Side-chain edits in a nanobody modelled against GreA

The target is the transcription elongation factor GreA from Staphylococcus, possibly a single domain of it.

Target sequence: MTIIKYNLVKQLHLLKLPGDEEESYQIVGSAEADAFKGKISNESPMAKSLIGKKLEDEVRVPLPNGGEINVKIVNIK

Starting nanobody, numbered sequentially along the chain: QVQLQESGGGLVQAGGSLRLSCAVSGITSGLGRMYWYRQAPGKQRELVAIIAILVPNAYADSAKGRFTISRDNTKNTVYLQMDNLKPEDTAVYYCNAPRRGVEYWGQGTQVTVSS

The predicted pose of the binder on its target:
Amino acid sequence: MTIIKYNLVKQLHLLKLPGDEEESYQIVGSAEADAFKGKISNESPMAKSLIGKKLEDEVRVPLPNGGEINVKIVNIK
Amino acid sequence: QVQLQESGGGLVQAGGSLRLSCAVSGITSGLGRMYWYRQAPGKQRELVAIIAILVPNAYADSAKGRFTISRDNTKNTVYLQMDNLKPEDTAVYYCNAPRRGVEYWGQGTQVTVSS
């Protein structure tokens, strides 16, 4: 699936489930990663869960602390 | 409506510690991506720390190794633990919560570090 991979330099808008909280990230190569600017490495566990997914998919993603949550892909720009 | 209230500031000697709190009210879901900023007199507001759900916490170079951001979702509160404080950390500290295209800010809490 090329949709999210095609958007490696674009913003992803993710809705945390349950609830209505939204966070925005850009998937980038590892050399460009910068958590301060919301740029996550394409090799990170969260990015690996999202690559290949498309708009409106609900995806189980790992958390930094070892848990998991569900997110919905609500925008890909 | 979302409201943010900072507390925990004060006067402390260099090398000391303070813990700032940011209580968040008016939300219907848990805490999300939250920020601490600071502004010293005559300077631009600068980002100090970021806490998020989906990525690790991040810090400005000036704060790394000395400051720790955390949260307590049962109290809807974000904290900034500041250790080994220096006079250059003197500033008004603000928490910030962008939600649905709107930026919410607290009124700030003064931190003063004497030499």
């Amino acid at each position: 699936m090329t949709i999210i991979k095609y958007n490696l330099v674009k913003q992803l808008h993710l809705l945390k489930l349950p609830g209505d909280e939204e966070e925005s990230y850009q998937i980038v190569g590892s050399a460009e990663a910068d958590a301060f600017k919301g740029k996550i490495s394409n090799e990170s566990p969260m990015a690996k869960s999202l690559i290949g997914k498309k708009l409106e998919d609900e995806v189980r993603v790992p958390l930094p602390n070892g848990g998991e949550i569900n997110v919905k892909i609500v925008n890909i720009k | 409506q979302v409201q943010l209230q900072e507390s925990g500031g004060g006067l402390v000697q260099a090398g000391g510690s303070l813990r700032l709190s940011c209580a968040v009210s008016g939300i219907t879901s848990g805490l999300g991506r939250m920020y601490w900023y600071r502004q010293a007199p005559g300077k631009q507001r600068e980002l100090v720390a970021i806490i998020a759900i989906l990525v690790p916490n991040a810090y400005a170079d000036s704060a790394k190794g000395r400051f720790t951001i955390s949260r307590d979702n049962t109290k809807n509160t974000v904290y900034l633990q500041m250790d080994n404080l220096k006079p250059e950390d003197t500033a008004v500290y603000y928490c910030n919560a962008p939600r649905r295209g709107v930026e919410y800010w607290g009124q700030g809490t003064q931190v003063t570090v004497s030499s």

All structures and binding effects described here are predicted by computation, and none has been measured.

The first variant carries I50L in CDR2, and its predicted binding is about the same as that of the parent, meaning the best design so far. Both side chains pack against target F36, suggesting that this aromatic loop residue accepts either aliphatic shape. Elsewhere, binder G30 gains a backbone hydrogen bond to target D20 and binder R100 meets target E22, without net benefit. I50 is kept.

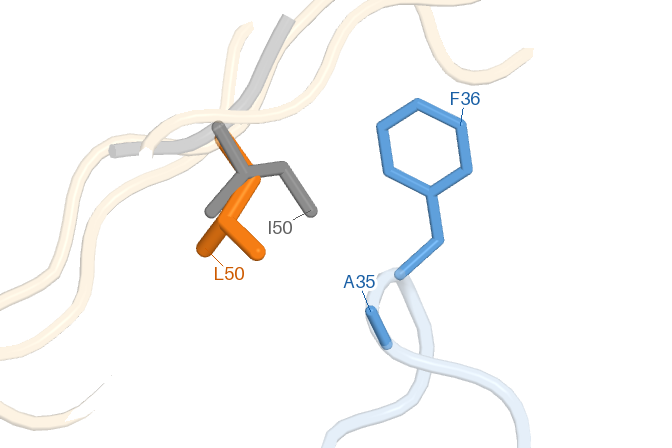
I50L beside target A35 and F36, with the old side chain gray, the new one orange and target residues blue. Throughout, dashed lines are the polar contacts of just the one model drawn; the text follows the consensus of the predictions, so the two can differ.

The G30K/R33Y/R99F variant is predicted to bind less tightly than the parent. In the parent's CDR1, G30 only grazes target E21 and R33 lies against target E23, while R99 in CDR3 forms a salt bridge with E21. The variant cannot be placed reliably. Removing two arginines beside an acidic stretch is a plausible cost, but the three edits cannot be separated, and all are dropped.

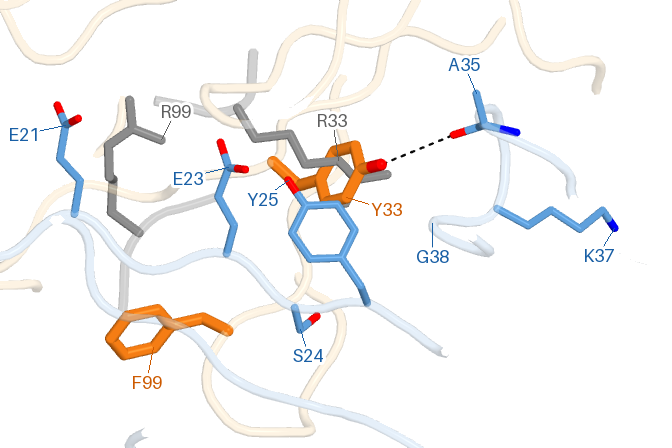
R33Y and R99F near target E21, E23, S24 and Y25.

Where P56G is made in CDR2, predicted affinity is roughly preserved. The parent's proline rests against target P64, and glycine removes that ring and frees the backbone. The contact may be dispensable, although the variant's pose is too uncertain to show how it adapts. P56 stays.

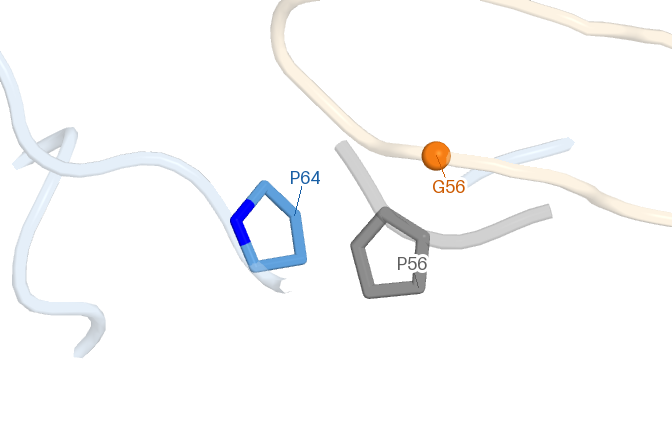
P56G beside target P64.

With I53V/L54S/R99G, predicted binding deteriorates. Binder I53 packs against target K16 and makes a backbone hydrogen bond to E23. Its CDR2 neighbour L54 occupies a largely hydrophobic patch formed by target L14, E23, Y25, M46, I69 and V71. A small, polar serine would fill this patch poorly, and glycine cannot keep the R99 salt bridge. Without a dependable pose, no single edit can be blamed, and the parent stands.

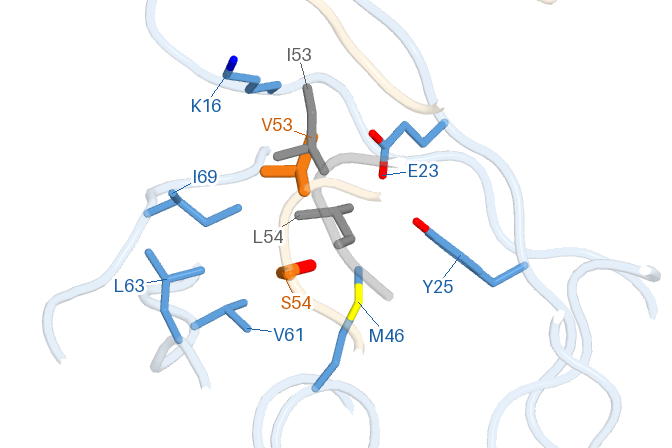
L54S and I53V among target K16, E23, Y25, M46 and I69.

The R33Y/L54K/A58E variant is also expected to bind less tightly than the parent, and is discarded. It replaces the arginine beside target E23 and puts charges at two nonpolar CDR2 contacts: L54 in its patch, and A58 against target A35 and F36. Burying unpaired charges is generally costly and may explain the loss, but the variant's placement is unresolved.

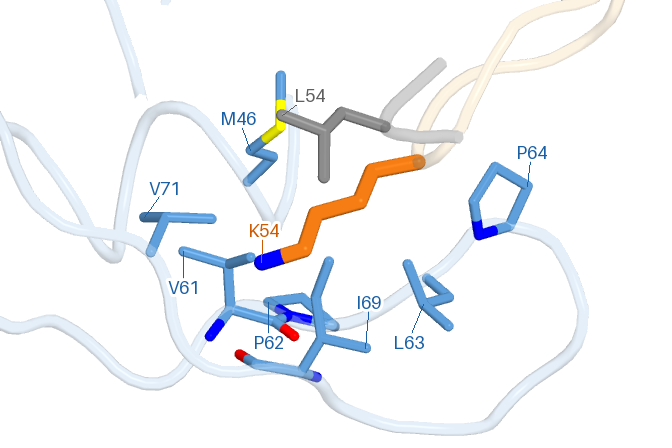
L54K near target M46, I69 and V71, with the variant laid onto the parent's pose.

Where G32R/R33Q/I50Y is introduced, predicted affinity slips. In the parent, G32 of CDR1 lies at the fringe of target E21 and E23, R33 contacts E23, and I50 contacts F36. The larger side chains at 32 and 50 could crowd the interface, but no trustworthy pose is available to check this. The combination is not retained.

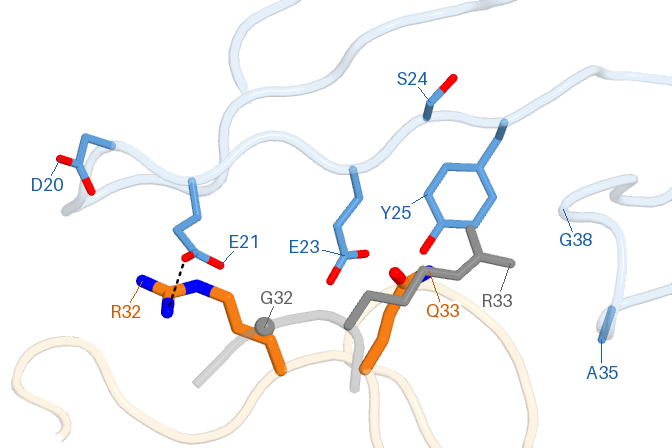
R33Q and G32R near target D20, E21, E23 and Y25.

For I50L/L54I/P56A, predicted binding is essentially unchanged. These edits keep nonpolar side chains where the parent meets target F36, the patch around Y25 and M46, and P64, respectively. That conserved character may explain the tolerance, although the new contacts cannot be modelled with confidence. The starting design remains the parent.

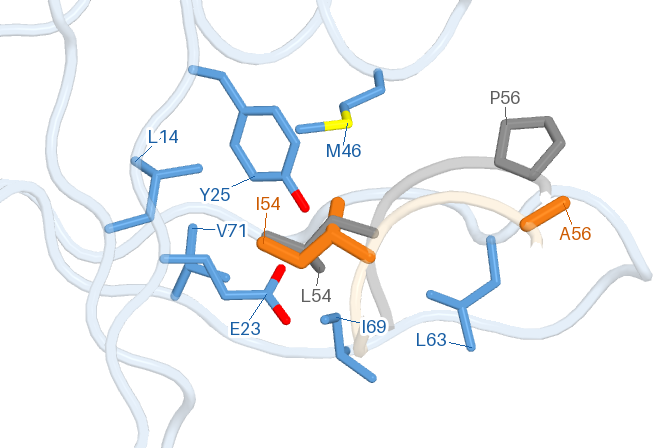
L54I and P56A near target L14, Y25, M46, I69 and V71.

The S29F variant is predicted to bind more tightly than the parent. In CDR1, the serine only brushes target D20 and E21, whereas phenylalanine packs against P18 and G19 just before them. Binder I53 also gains contact with target L63. A larger nonpolar side chain may cover the edge of this loop or settle CDR1 beside it. S29F is carried forward.

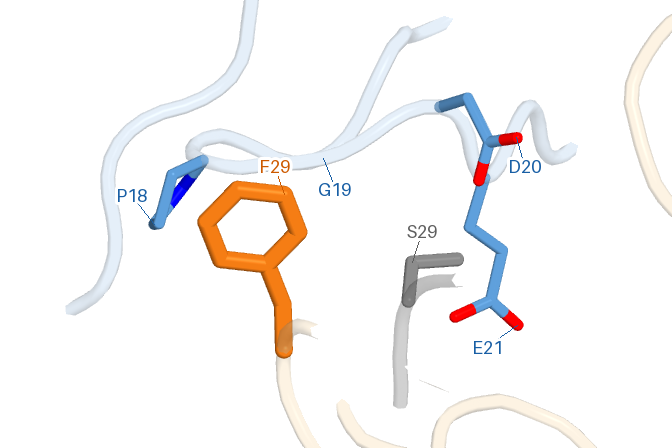
S29F beside target P18, G19, D20 and E21.

Where G32Y is added, predicted affinity holds about level. Glycine is only marginally in contact with target K16 and E21, while tyrosine packs against E21. Binder R100 moves its salt bridge from target E22 to D20. There appears to be room for a ring here but little to gain from it, and G32 is kept.

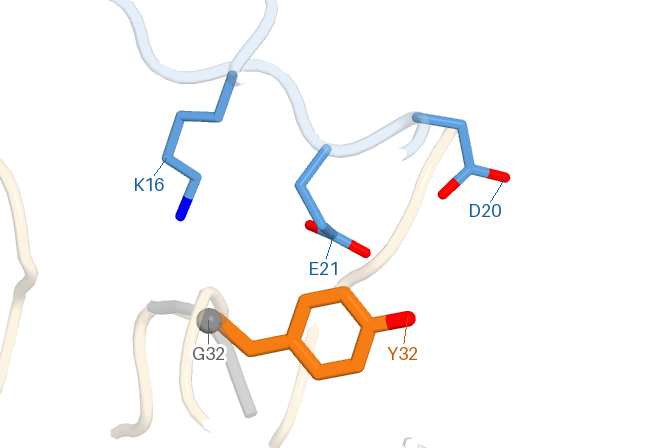
G32Y beside target K16, D20 and E21.

With R33E, predicted binding worsens. The parent's arginine packs against target E23 and has a backbone hydrogen bond to E21. The variant has no reliable pose, but a carboxylate facing these glutamates would probably be repelled. The edit is rejected.

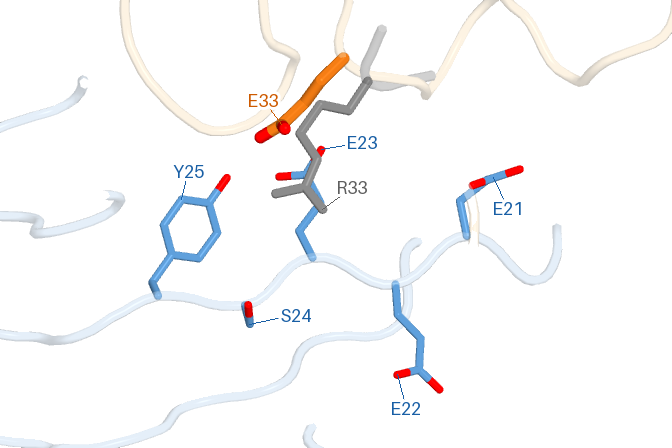
R33E near target E21, E22, E23, S24 and Y25.

The F29L variant is modelled to bind about as tightly as the parent. Leucine gives up the packing on target P18 and G19 and finds no lasting replacement. Binder R99 loses packing on target E21, and R100 again trades E22 for D20. The ring's direct contacts therefore seem not to be essential, though F29 is retained.

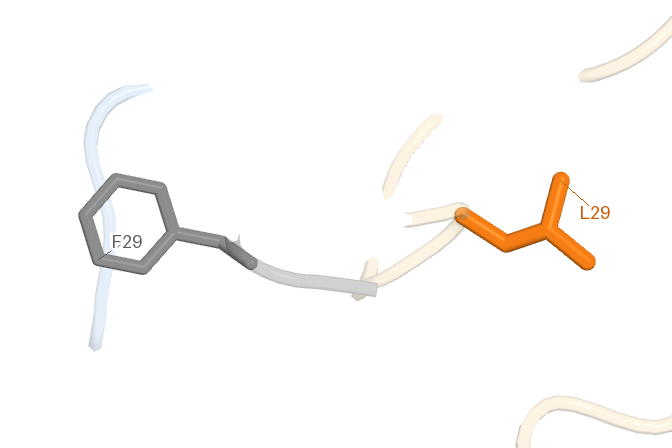
F29L, with the parent laid onto the variant's pose and no target residue close enough to draw.

Where L54V is made, predicted affinity falls. In the current parent, L54 contacts target E23, Y25, M46 and V71, and the valine variant cannot be positioned with confidence. Valine is hydrophobic but one carbon smaller, so it may underfill the patch. This reading fits the earlier tolerance of isoleucine, albeit alongside other edits. L54 stays.

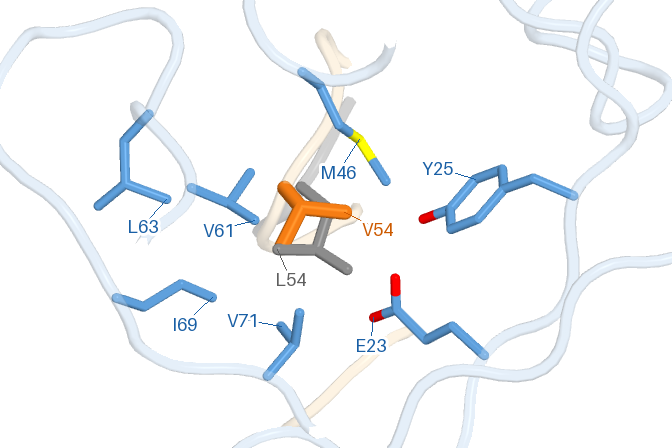
L54V among target E23, Y25, M46 and V71.

For F29I, predicted binding remains about the same. Like leucine, isoleucine loses the contact with target P18 and G19 and makes no steady one of its own. Binder I53 leaves target L63, and R100 switches from E22 to D20. Since all three large hydrophobic residues fare alike, their advantage over serine may lie in shaping CDR1, which the contacts do not establish. The parent keeps F29.

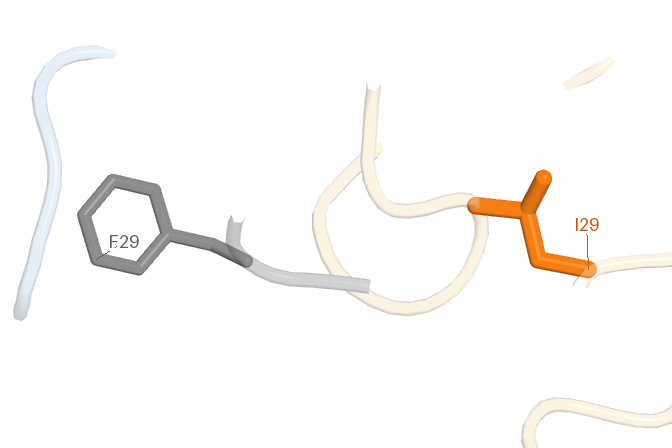
F29I, with the parent laid onto the variant's pose and no target residue within drawing range.

The P98E variant is predicted to bind far more tightly than the parent. Neither proline nor glutamate at this CDR3 position contacts the target consistently. Elsewhere, binder R33 gains packing on target Y25, and I53 gains packing on E21 and a backbone hydrogen bond to E23. Lost are the contacts of binder I53 with target L63, A58 with A35, and R99 with E21. Removing the proline may let the loops settle differently, but these shifts do not clearly account for so large a gain. P98E joins S29F in the parent.

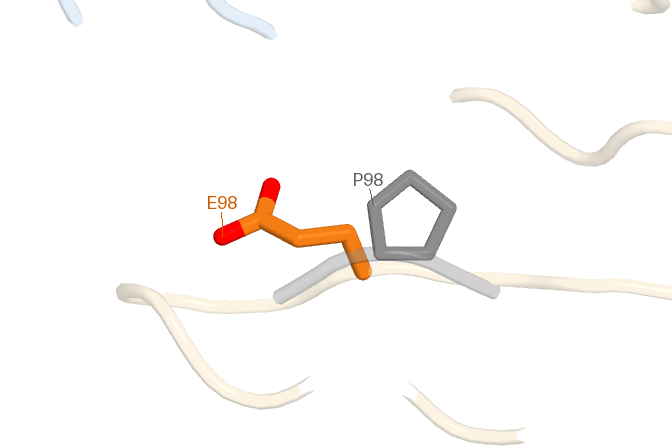
P98E, with the preceding parent laid onto the variant's pose and no target residue near enough to show.

Where R99S is made, predicted affinity declines. The arginine hydrogen-bonds to the backbone of target D20 and both packs against and forms a salt bridge with E22. Serine, short and uncharged, holds no stable contact. Binder R100 takes over the bond to D20, apparently without compensating fully, and I53 loses packing on target E23. R99 is kept.

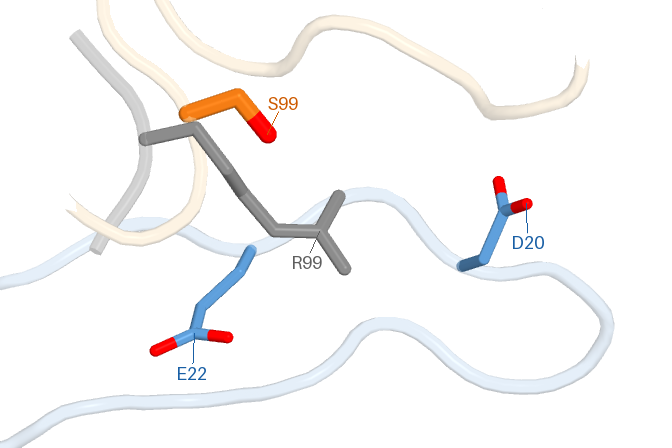
R99S beside target D20 and E22.

With L31F/R33Q/V55T, predicted binding improves. In CDR1, F31 only skims target E21, as leucine did. Q33 keeps the arginine's packing on target E23 and its hydrogen bond to the S24 backbone, but no longer touches Y25. In CDR2, T55 retains valine's packing on Y25 and adds a hydrogen bond to it. Binder F29 also gains contact with target D20 and A58 regains A35, while I53 loses packing on E23. Threonine offers a hydroxyl within a valine-like shape, which could suit a tyrosine partner, but no variant isolates any of these edits. All three are carried forward.

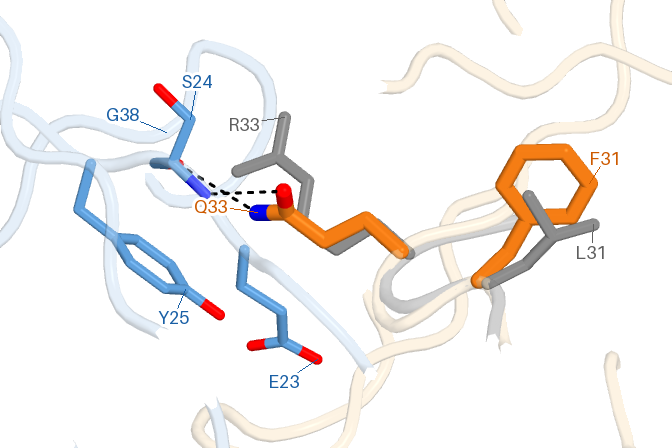
R33Q and L31F near target E23, S24 and Y25.

The R99I variant is predicted to bind far less tightly than the parent, and is dropped. Arginine donates a hydrogen bond to the backbone of target D20, whereas the isoleucine side chain has no donor and makes no persistent contact. Taken with R99S, this suggests that the acidic loop needs a long, positively charged donor at this position.

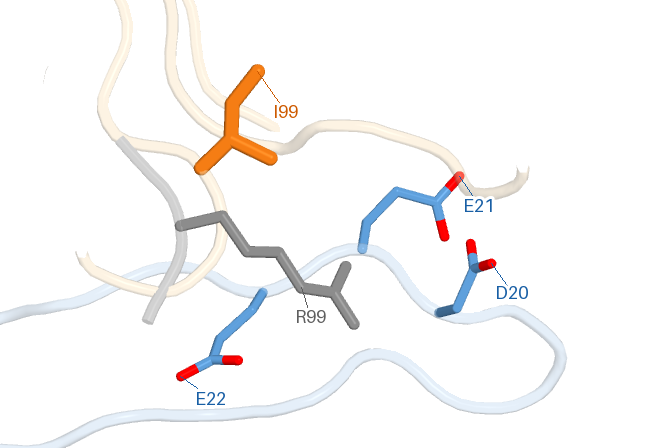
R99I near target D20, E21 and E22.

The best design overall is S29F/L31F/R33Q/V55T/P98E. It has a confidently modelled interface and is predicted to bind far better than the starting nanobody.

Final sequence: QVQLQESGGGLVQAGGSLRLSCAVSGITFGFGQMYWYRQAPGKQRELVAIIAILTPNAYADSAKGRFTISRDNTKNTVYLQMDNLKPEDTAVYYCNAERRGVEYWGQGTQVTVSS

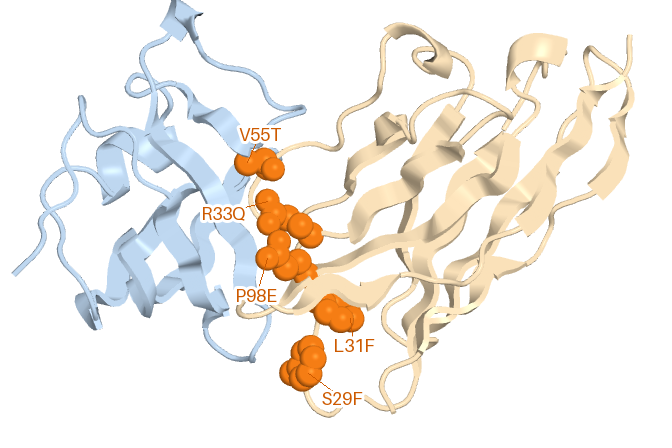
The whole final complex, with the target pale blue, the binder pale orange and the side chains that differ from the start as orange spheres.

The predictions favor a binder that combines nonpolar packing with hydrogen bonds along target D20 to Y25. At binder position 54, they favor a leucine-sized hydrophobic side chain for the patch formed by target L14, E23, Y25, M46 and V71. Beside it, I53 packs on target K16 and E21, and the backbones of both 53 and 54 bond to E23. Binder L47, I50, A58 and A60 present aliphatic surface to target F36, with leucine also tolerated at 50. The contact of binder P56 with target P64 appears less demanding.

On the polar side, the predictions favor arginine at binder position 99 for the target's D20 loop. Position 33 accepts arginine or glutamine against target E23 and S24, and threonine at 55 can both pack on and hydrogen-bond to target Y25, although the separate contributions of Q33, T55 and F31 are unknown. A large hydrophobic residue at binder position 29 and glutamate in place of proline at 98 are also favored, possibly through loop shape. The edits to avoid are glutamate at 33, valine at 54, and serine or especially isoleucine at 99. Polar or charged residues at 54 and a charge at 58 also look unfavorable, though that evidence comes only from combined edits.